Scientist: What surface does this 79-residue minibinder cover on the bacterial UPF0311 protein ASE78_17960?

The target is: MSALTLASLPAPLRSIATQPLFAMRFDVRGPENVGATPGADRRIGVITGGRFEGERLRGEVLDGGSDWQSVRRDGSWTLDVRVVLRTDDGALIGMTYGGVRRGPPEILAALARGEDVDPASYYFRSNPVFETASEKYAWLNGILAIGTGHRFPDGPLYSIFEVL

The starting binder is: SPKYARLYLLVFQDAKESIERKQMYRDPELARERLRRMIDWIRRNIDRMSPEDRERGERLLRELERLLREVEEIIRARQ

Folding the sequences together gives this model.
Amino acid sequence: MSALTLASLPAPLRSIATQPLFAMRFDVRGPENVGATPGADRRIGVITGGRFEGERLRGEVLDGGSDWQSVRRDGSWTLDVRVVLRTDDGALIGMTYGGVRRGPPEILAALARGEDVDPASYYFRSNPVFETASEKYAWLNGILAIGTGHRFPDGPLYSIFEVL
Amino acid sequence: SPKYARLYLLVFQDAKESIERKQMYRDPELARERLRRMIDWIRRNIDRMSPEDRERGERLLRELERLLREVEEIIRARQ
Repeated sequence: MSALTLASLPAPLRSIATQPLFAMRFDVRGPENVGATPGADRRIGVITGGRFEGERLRGEVLDGGSDWQSVRRDGSWTLDVRVVLRTDDGALIGMTYGGVRRGPPEILAALARGEDVDPASYYFRSNPVFETASEKYAWLNGILAIGTGHRFPDGPLYSIFEVL
Repeated sequence: SPKYARLYLLVFQDAKESIERKQMYRDPELARERLRRMIDWIRRNIDRMSPEDRERGERLLRELERLLREVEEIIRARQ
């Protein structure tokens, strides 16, 4: 009798596959340093725009979103982001995600100084979900997604993947 | 390392187009700050880029500098 491990499960339960969804870049202001509150060491960024593009959808990020970040005791960062996307053919999509950014202190410091850092040298992952009333893009309501990303001097870039 | 120089320049080009279309009129002070950051990054890294990426970087740098002057004029005109 095999142990009840992932390796012992049937194929549909043994692994997760993904496929590309879109790349997304934010125009950002901040983050503003709220500081060490009783609940979090808080930073808040304002998302003022941006663009996204993939094979199935593309468009712009609307002004008015936010990125509620915290710095945890171990130096890792968490994100809590809400934005509205507008496709090039006019559909509106709500996009909400959490995330984690962590890595060696020297790498995170280099990012903060705007230095050229290898995206593979640190961990930056997100878990987007979507909602829309658009009939054409309704399939977004029924998926989970994951992302990776990189902090550029001007703002973040995300690579978003549909979980299959 | 200039390993990702082309990617940085691509991202900056996209940001420049966003500034040109909307932001420089809506929030020129933020546009100025963003342009300064991109210009500074290119200036600090241009000598370590490949010849091909350096050519792209120099062209983009001139465009960003021109746009920065336009944004500064908008700011002055509104004061």

Colleague: It covers strands rich in charged side chains, along with nearby loops and a patch of aromatic and proline rings. Nothing here is measured: the structures and every change in binding are computed predictions.

Scientist: I'm considering the Ser18 to Lys mutant, in the binder's first helix. Does it bind better or worse than the start?

Colleague: Neither; it's predicted to be about the same. Serine hydrogen-bonds to target Asp27, whereas lysine forms a salt bridge with target Glu53 but lies against the like-charged Arg51. Binder Asp14 also loses its hold on target Arg25, while the binder's N-terminal loop gains contacts with target Asp116. These changes may cancel, and serine stays.

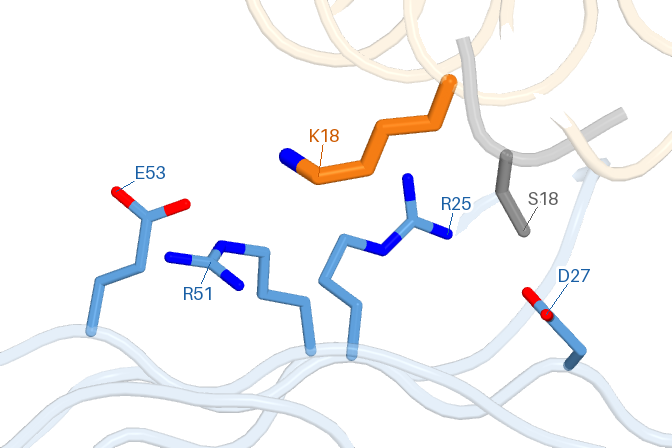
Ser18 to Lys, with the old side chain gray, the new one orange, and target Arg25, Asp27, Arg51 and Glu53 blue. Dashes in these pictures mark polar contacts in a single prediction; the text counts only contacts that most of the models share.

Scientist: Does Tyr8 to Leu, in the same helix, strengthen binding?

Colleague: No, predicted binding gets far weaker. Tyrosine hydrogen-bonds to target His150 and rests against Phe152 and Pro153. The mutant can't be placed reliably, but leucine's lack of a ring and hydroxyl is a plausible cause.

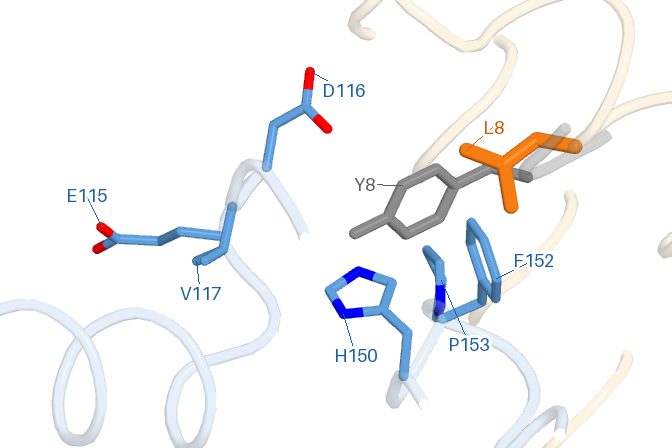
Tyr8 to Leu, with target residues including His150, Phe152 and Pro153.

Scientist: What would you anticipate from Arg34 to His, in the second helix?

Colleague: Essentially no change in modelled binding. Arginine forms salt bridges with target Asp27 and Asp154, but sits near the positive Arg25. Histidine gives up attraction and repulsion alike, still touches Asp154, and hydrogen-bonds to the target's Val28 backbone.

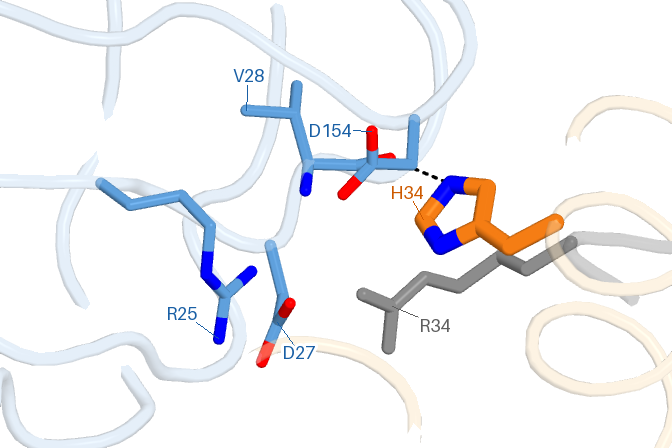
Arg34 to His, with target Arg25, Asp27, Val28 and Asp154.

Scientist: Would Arg34 to Asn bind better or worse?

Colleague: About the same, by prediction. Asparagine keeps only the packing against target Asp154, suggesting that arginine's salt bridges bring little net benefit. Neither replacement is adopted.

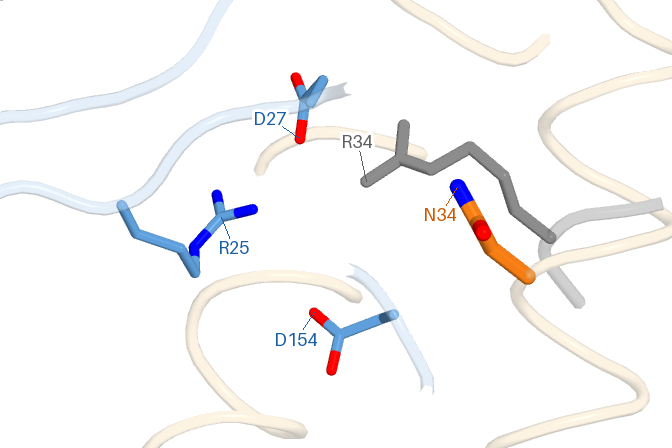
Arg34 to Asn, with target Arg25, Asp27 and Asp154.

Scientist: Does Pro2 to Val, in the N-terminal loop, strengthen binding?

Colleague: Yes, computed binding strengthens, and this mutant becomes the current lead. Either residue only grazes target Asp116, so the contacts don't explain the gain.

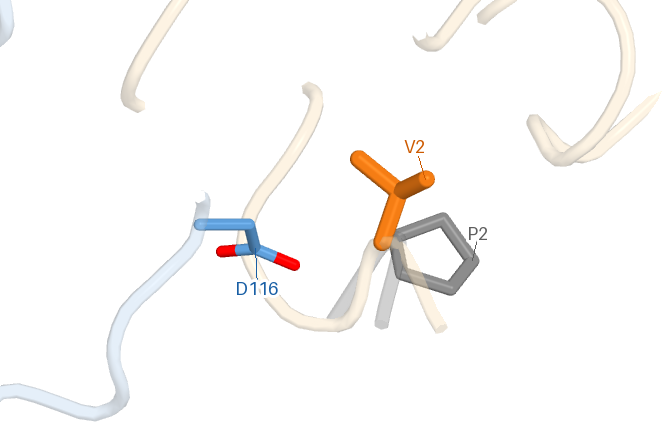
Pro2 to Val, with target Asp116.

Scientist: What do you expect if we add Leu30 to Asn, in the second helix?

Colleague: A predicted improvement. Asparagine preserves leucine's packing against target Arg29, and its amide adds a hydrogen bond to the Val28 backbone, which leucine's hydrocarbon side chain cannot make. Binder Gln23 also engages target Asp27 and Thr48. Both effects may help, and the current lead now carries Val2 and Asn30.

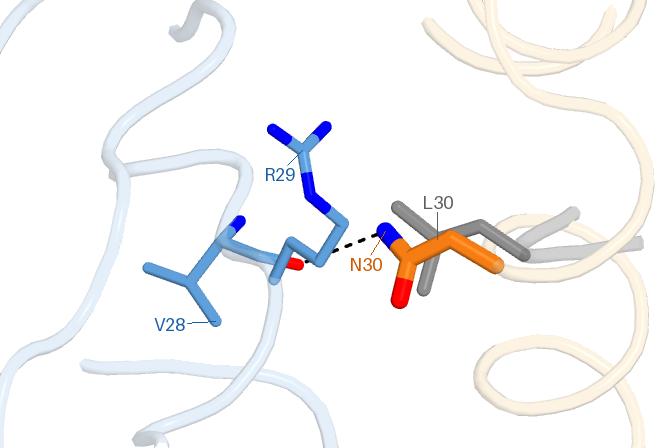
Leu30 to Asn, with target Val28 and Arg29.

Scientist: Suppose I order Met38 to Arg, also in that helix. Is it better or worse than the current lead?

Colleague: Far worse; predicted binding drops sharply. Both residues lie against target Asp154, and arginine even adds a salt bridge. However, binder Gln23 loses its contact with target Asp27 and its bond to the Thr48 side chain. Pairing a charge locally may unsettle the fit elsewhere.

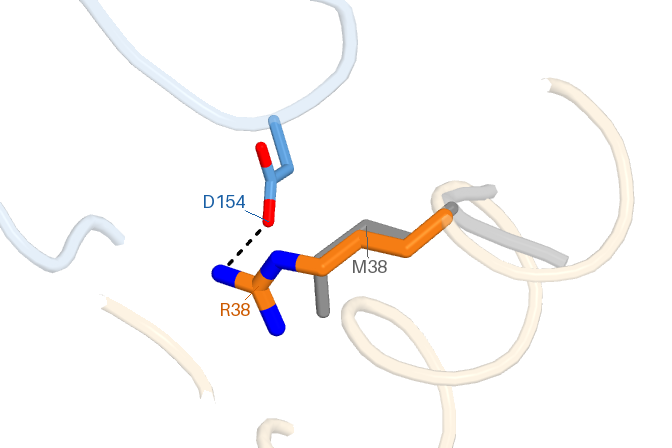
Met38 to Arg, with target Asp154.

Scientist: Does Arg21 to His, in the first helix, tighten binding?

Colleague: No, modelled binding stays about the same. Arginine's salt bridge to target Glu60 disappears, and histidine finds no lasting partner. Binder Lys22 also pairs with Glu60, perhaps making the loss tolerable. The current lead keeps arginine.

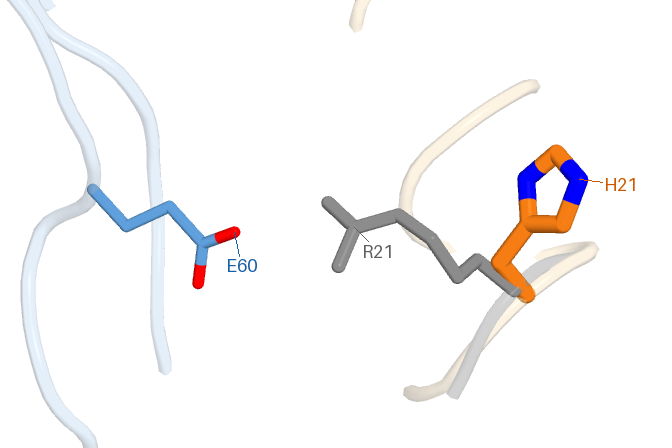
Arg21 to His, with target Glu60.

Scientist: What would Asp14 to Phe do, midway along that helix?

Colleague: A large decline is predicted. Aspartate's negative charge pairs with target Arg25 and Arg51, while the uncharged phenylalanine makes no persistent contact. This positive patch appears to need an acidic partner.

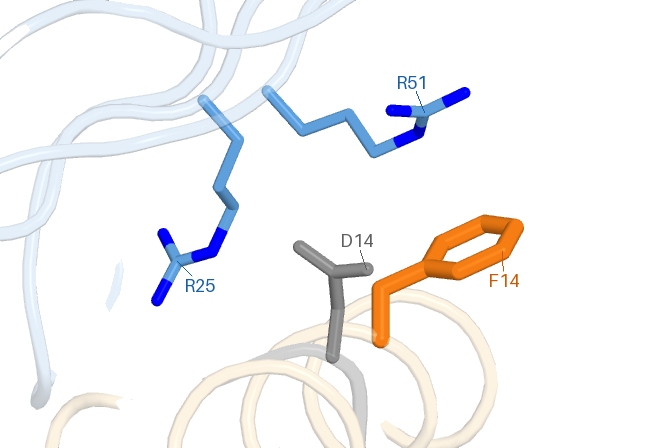
Asp14 to Phe, with target Arg25 and Arg51.

Scientist: Is Asn45 to Lys, in the second helix, better or worse than the current lead?

Colleague: Neither; expected binding is similar, so asparagine stays. Lysine turns a glancing contact with target Asp116 into a salt bridge. The cost of shedding water and fixing a flexible side chain may offset that attraction.

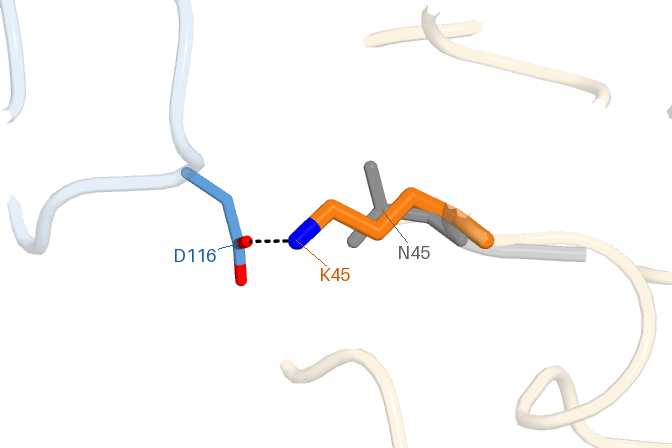
Asn45 to Lys, with target Asp116.

Scientist: Does Tyr4 to Leu, in the N-terminal loop, make binding stronger?

Colleague: No, it's predicted to weaken. Tyrosine hydrogen-bonds to target Asp118 and nestles against it and Pro119. Leucine merely brushes that loop, and binder Lys3 loses its salt bridge to Asp118. The ring and hydroxyl probably hold this end in place.

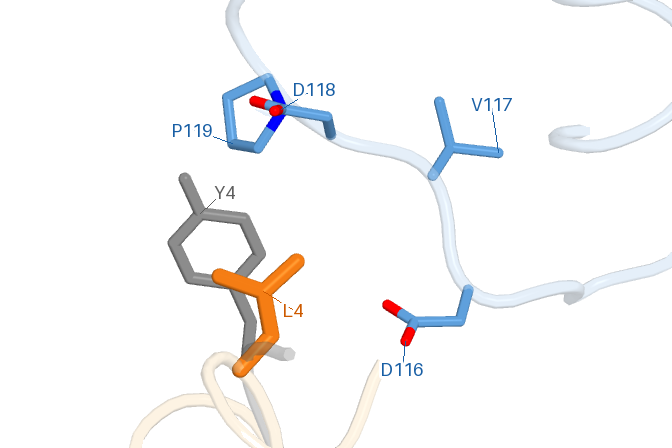
Tyr4 to Leu, with target Asp116, Val117, Asp118 and Pro119.

Scientist: What outcome would you anticipate for Val2 to Ile?

Colleague: Essentially no change in computed binding. The slightly larger isoleucine skims target Asp116 just as valine does, and valine is retained.

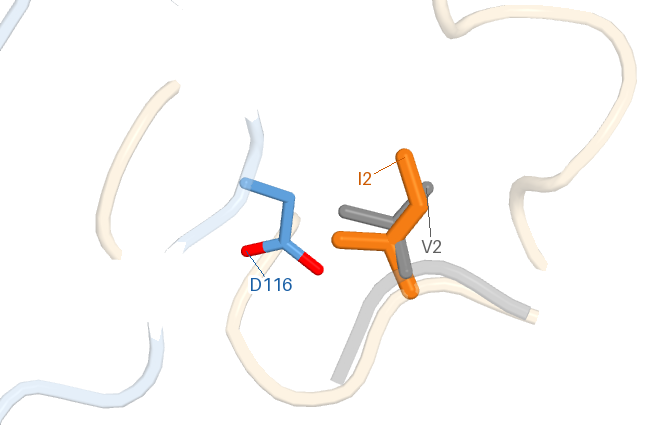
Val2 to Ile, with target Asp116.

Scientist: If I order Asn30 to Gln, should I expect better or worse binding?

Colleague: Much worse, according to the prediction. Glutamine loses the hydrogen bond to the target's Val28 backbone and scarcely meets Arg29, while binder Gln23 lets go of target Asp27 and Thr48. The amide is the same but sits a carbon farther out, so reach seems critical.

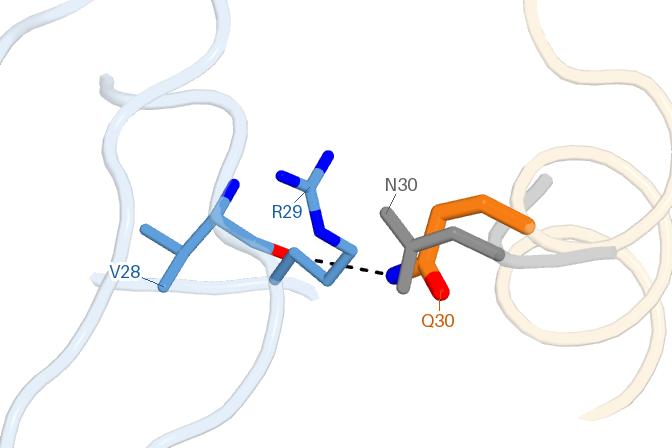
Asn30 to Gln, with target Val28 and Arg29.

Scientist: Does Gln23 to Arg, in the loop between the helices, strengthen binding?

Colleague: No, modelled binding weakens. Glutamine rests on target Asp27 and hydrogen-bonds to the backbone and side chain of Thr48. Arginine settles on no target residue, perhaps because its longer, charged side chain can't reproduce that geometry.

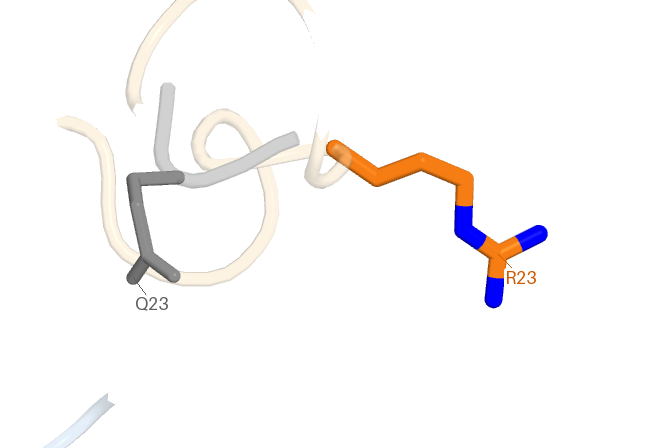
Gln23 to Arg, with the old binder laid onto the new pose and no target residue near enough to draw.

Scientist: What do you anticipate for Arg26 to Tyr, in the same loop?

Colleague: A decline in predicted binding. Arginine forms a salt bridge with target Asp63, whereas tyrosine has no stable contact. This charge pair apparently contributes.

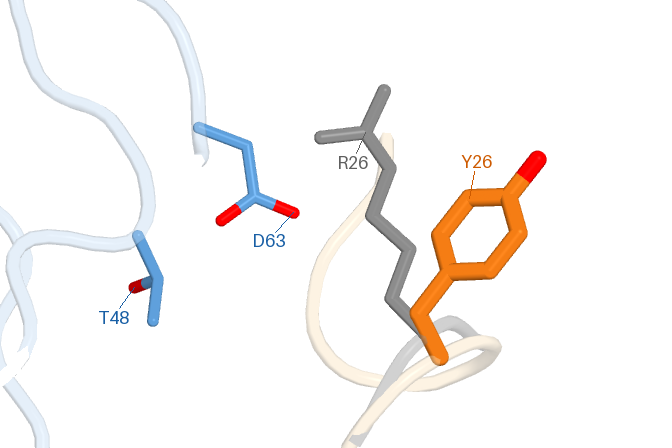
Arg26 to Tyr, with target Thr48 and Asp63.

Scientist: Would Arg34 to Phe bind better or worse than the current lead?

Colleague: Far worse; computed binding falls steeply. Phenylalanine lies against target Val28 and Asp154, without arginine's salt bridges. Histidine and asparagine lack those too and are tolerated in the starting binder, so the likelier problem is a bulky nonpolar ring in polar surroundings.

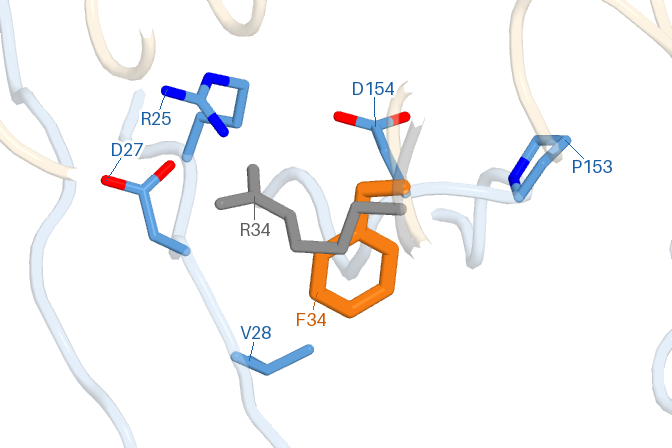
Arg34 to Phe, with target Arg25, Asp27, Val28, Pro153 and Asp154.

Scientist: Which design comes out best overall?

Colleague: The one combining Pro2 to Val with Leu30 to Asn, which is predicted to bind far better than the start, with a confidently modelled interface.

Its sequence is: SVKYARLYLLVFQDAKESIERKQMYRDPENARERLRRMIDWIRRNIDRMSPEDRERGERLLRELERLLREVEEIIRARQ

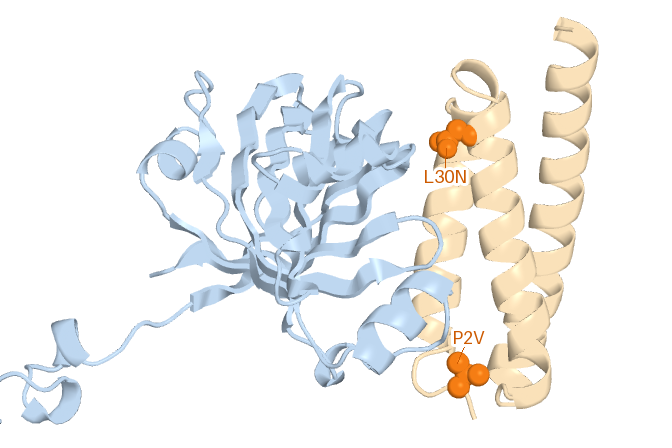
The whole final complex, with the target pale blue, the binder pale orange, and the mutated Val2 and Asn30 side chains as orange spheres.

Scientist: So what does this target want from a binder?

Colleague: The predictions favor tyrosines at binder positions 4 and 8, combining ring packing with hydrogen bonds to target Asp118 and His150. They favor an acid at 14, facing target Arg25 and Arg51, and arginine at 26, facing target Asp63. They also favor amides of suitable length: binder Asn30 for the target's Val28 backbone, and binder Gln23 for target Thr48. Valine or isoleucine suits position 2, for unclear reasons. Binder Leu7, Val11, Phe12 and Trp41 cover target Phe152 and Pro153, though no mutant tests their importance.

The predictions argue against leucine in place of either tyrosine, phenylalanine at 14 or 34, a longer amide at 30, and arginine at 23 or 38. Position 34 accepts several polar side chains. New salt bridges at 18, 38 and 45 bring no predicted gain, so preserving the fitted hydrogen bonds looks more valuable than adding charge.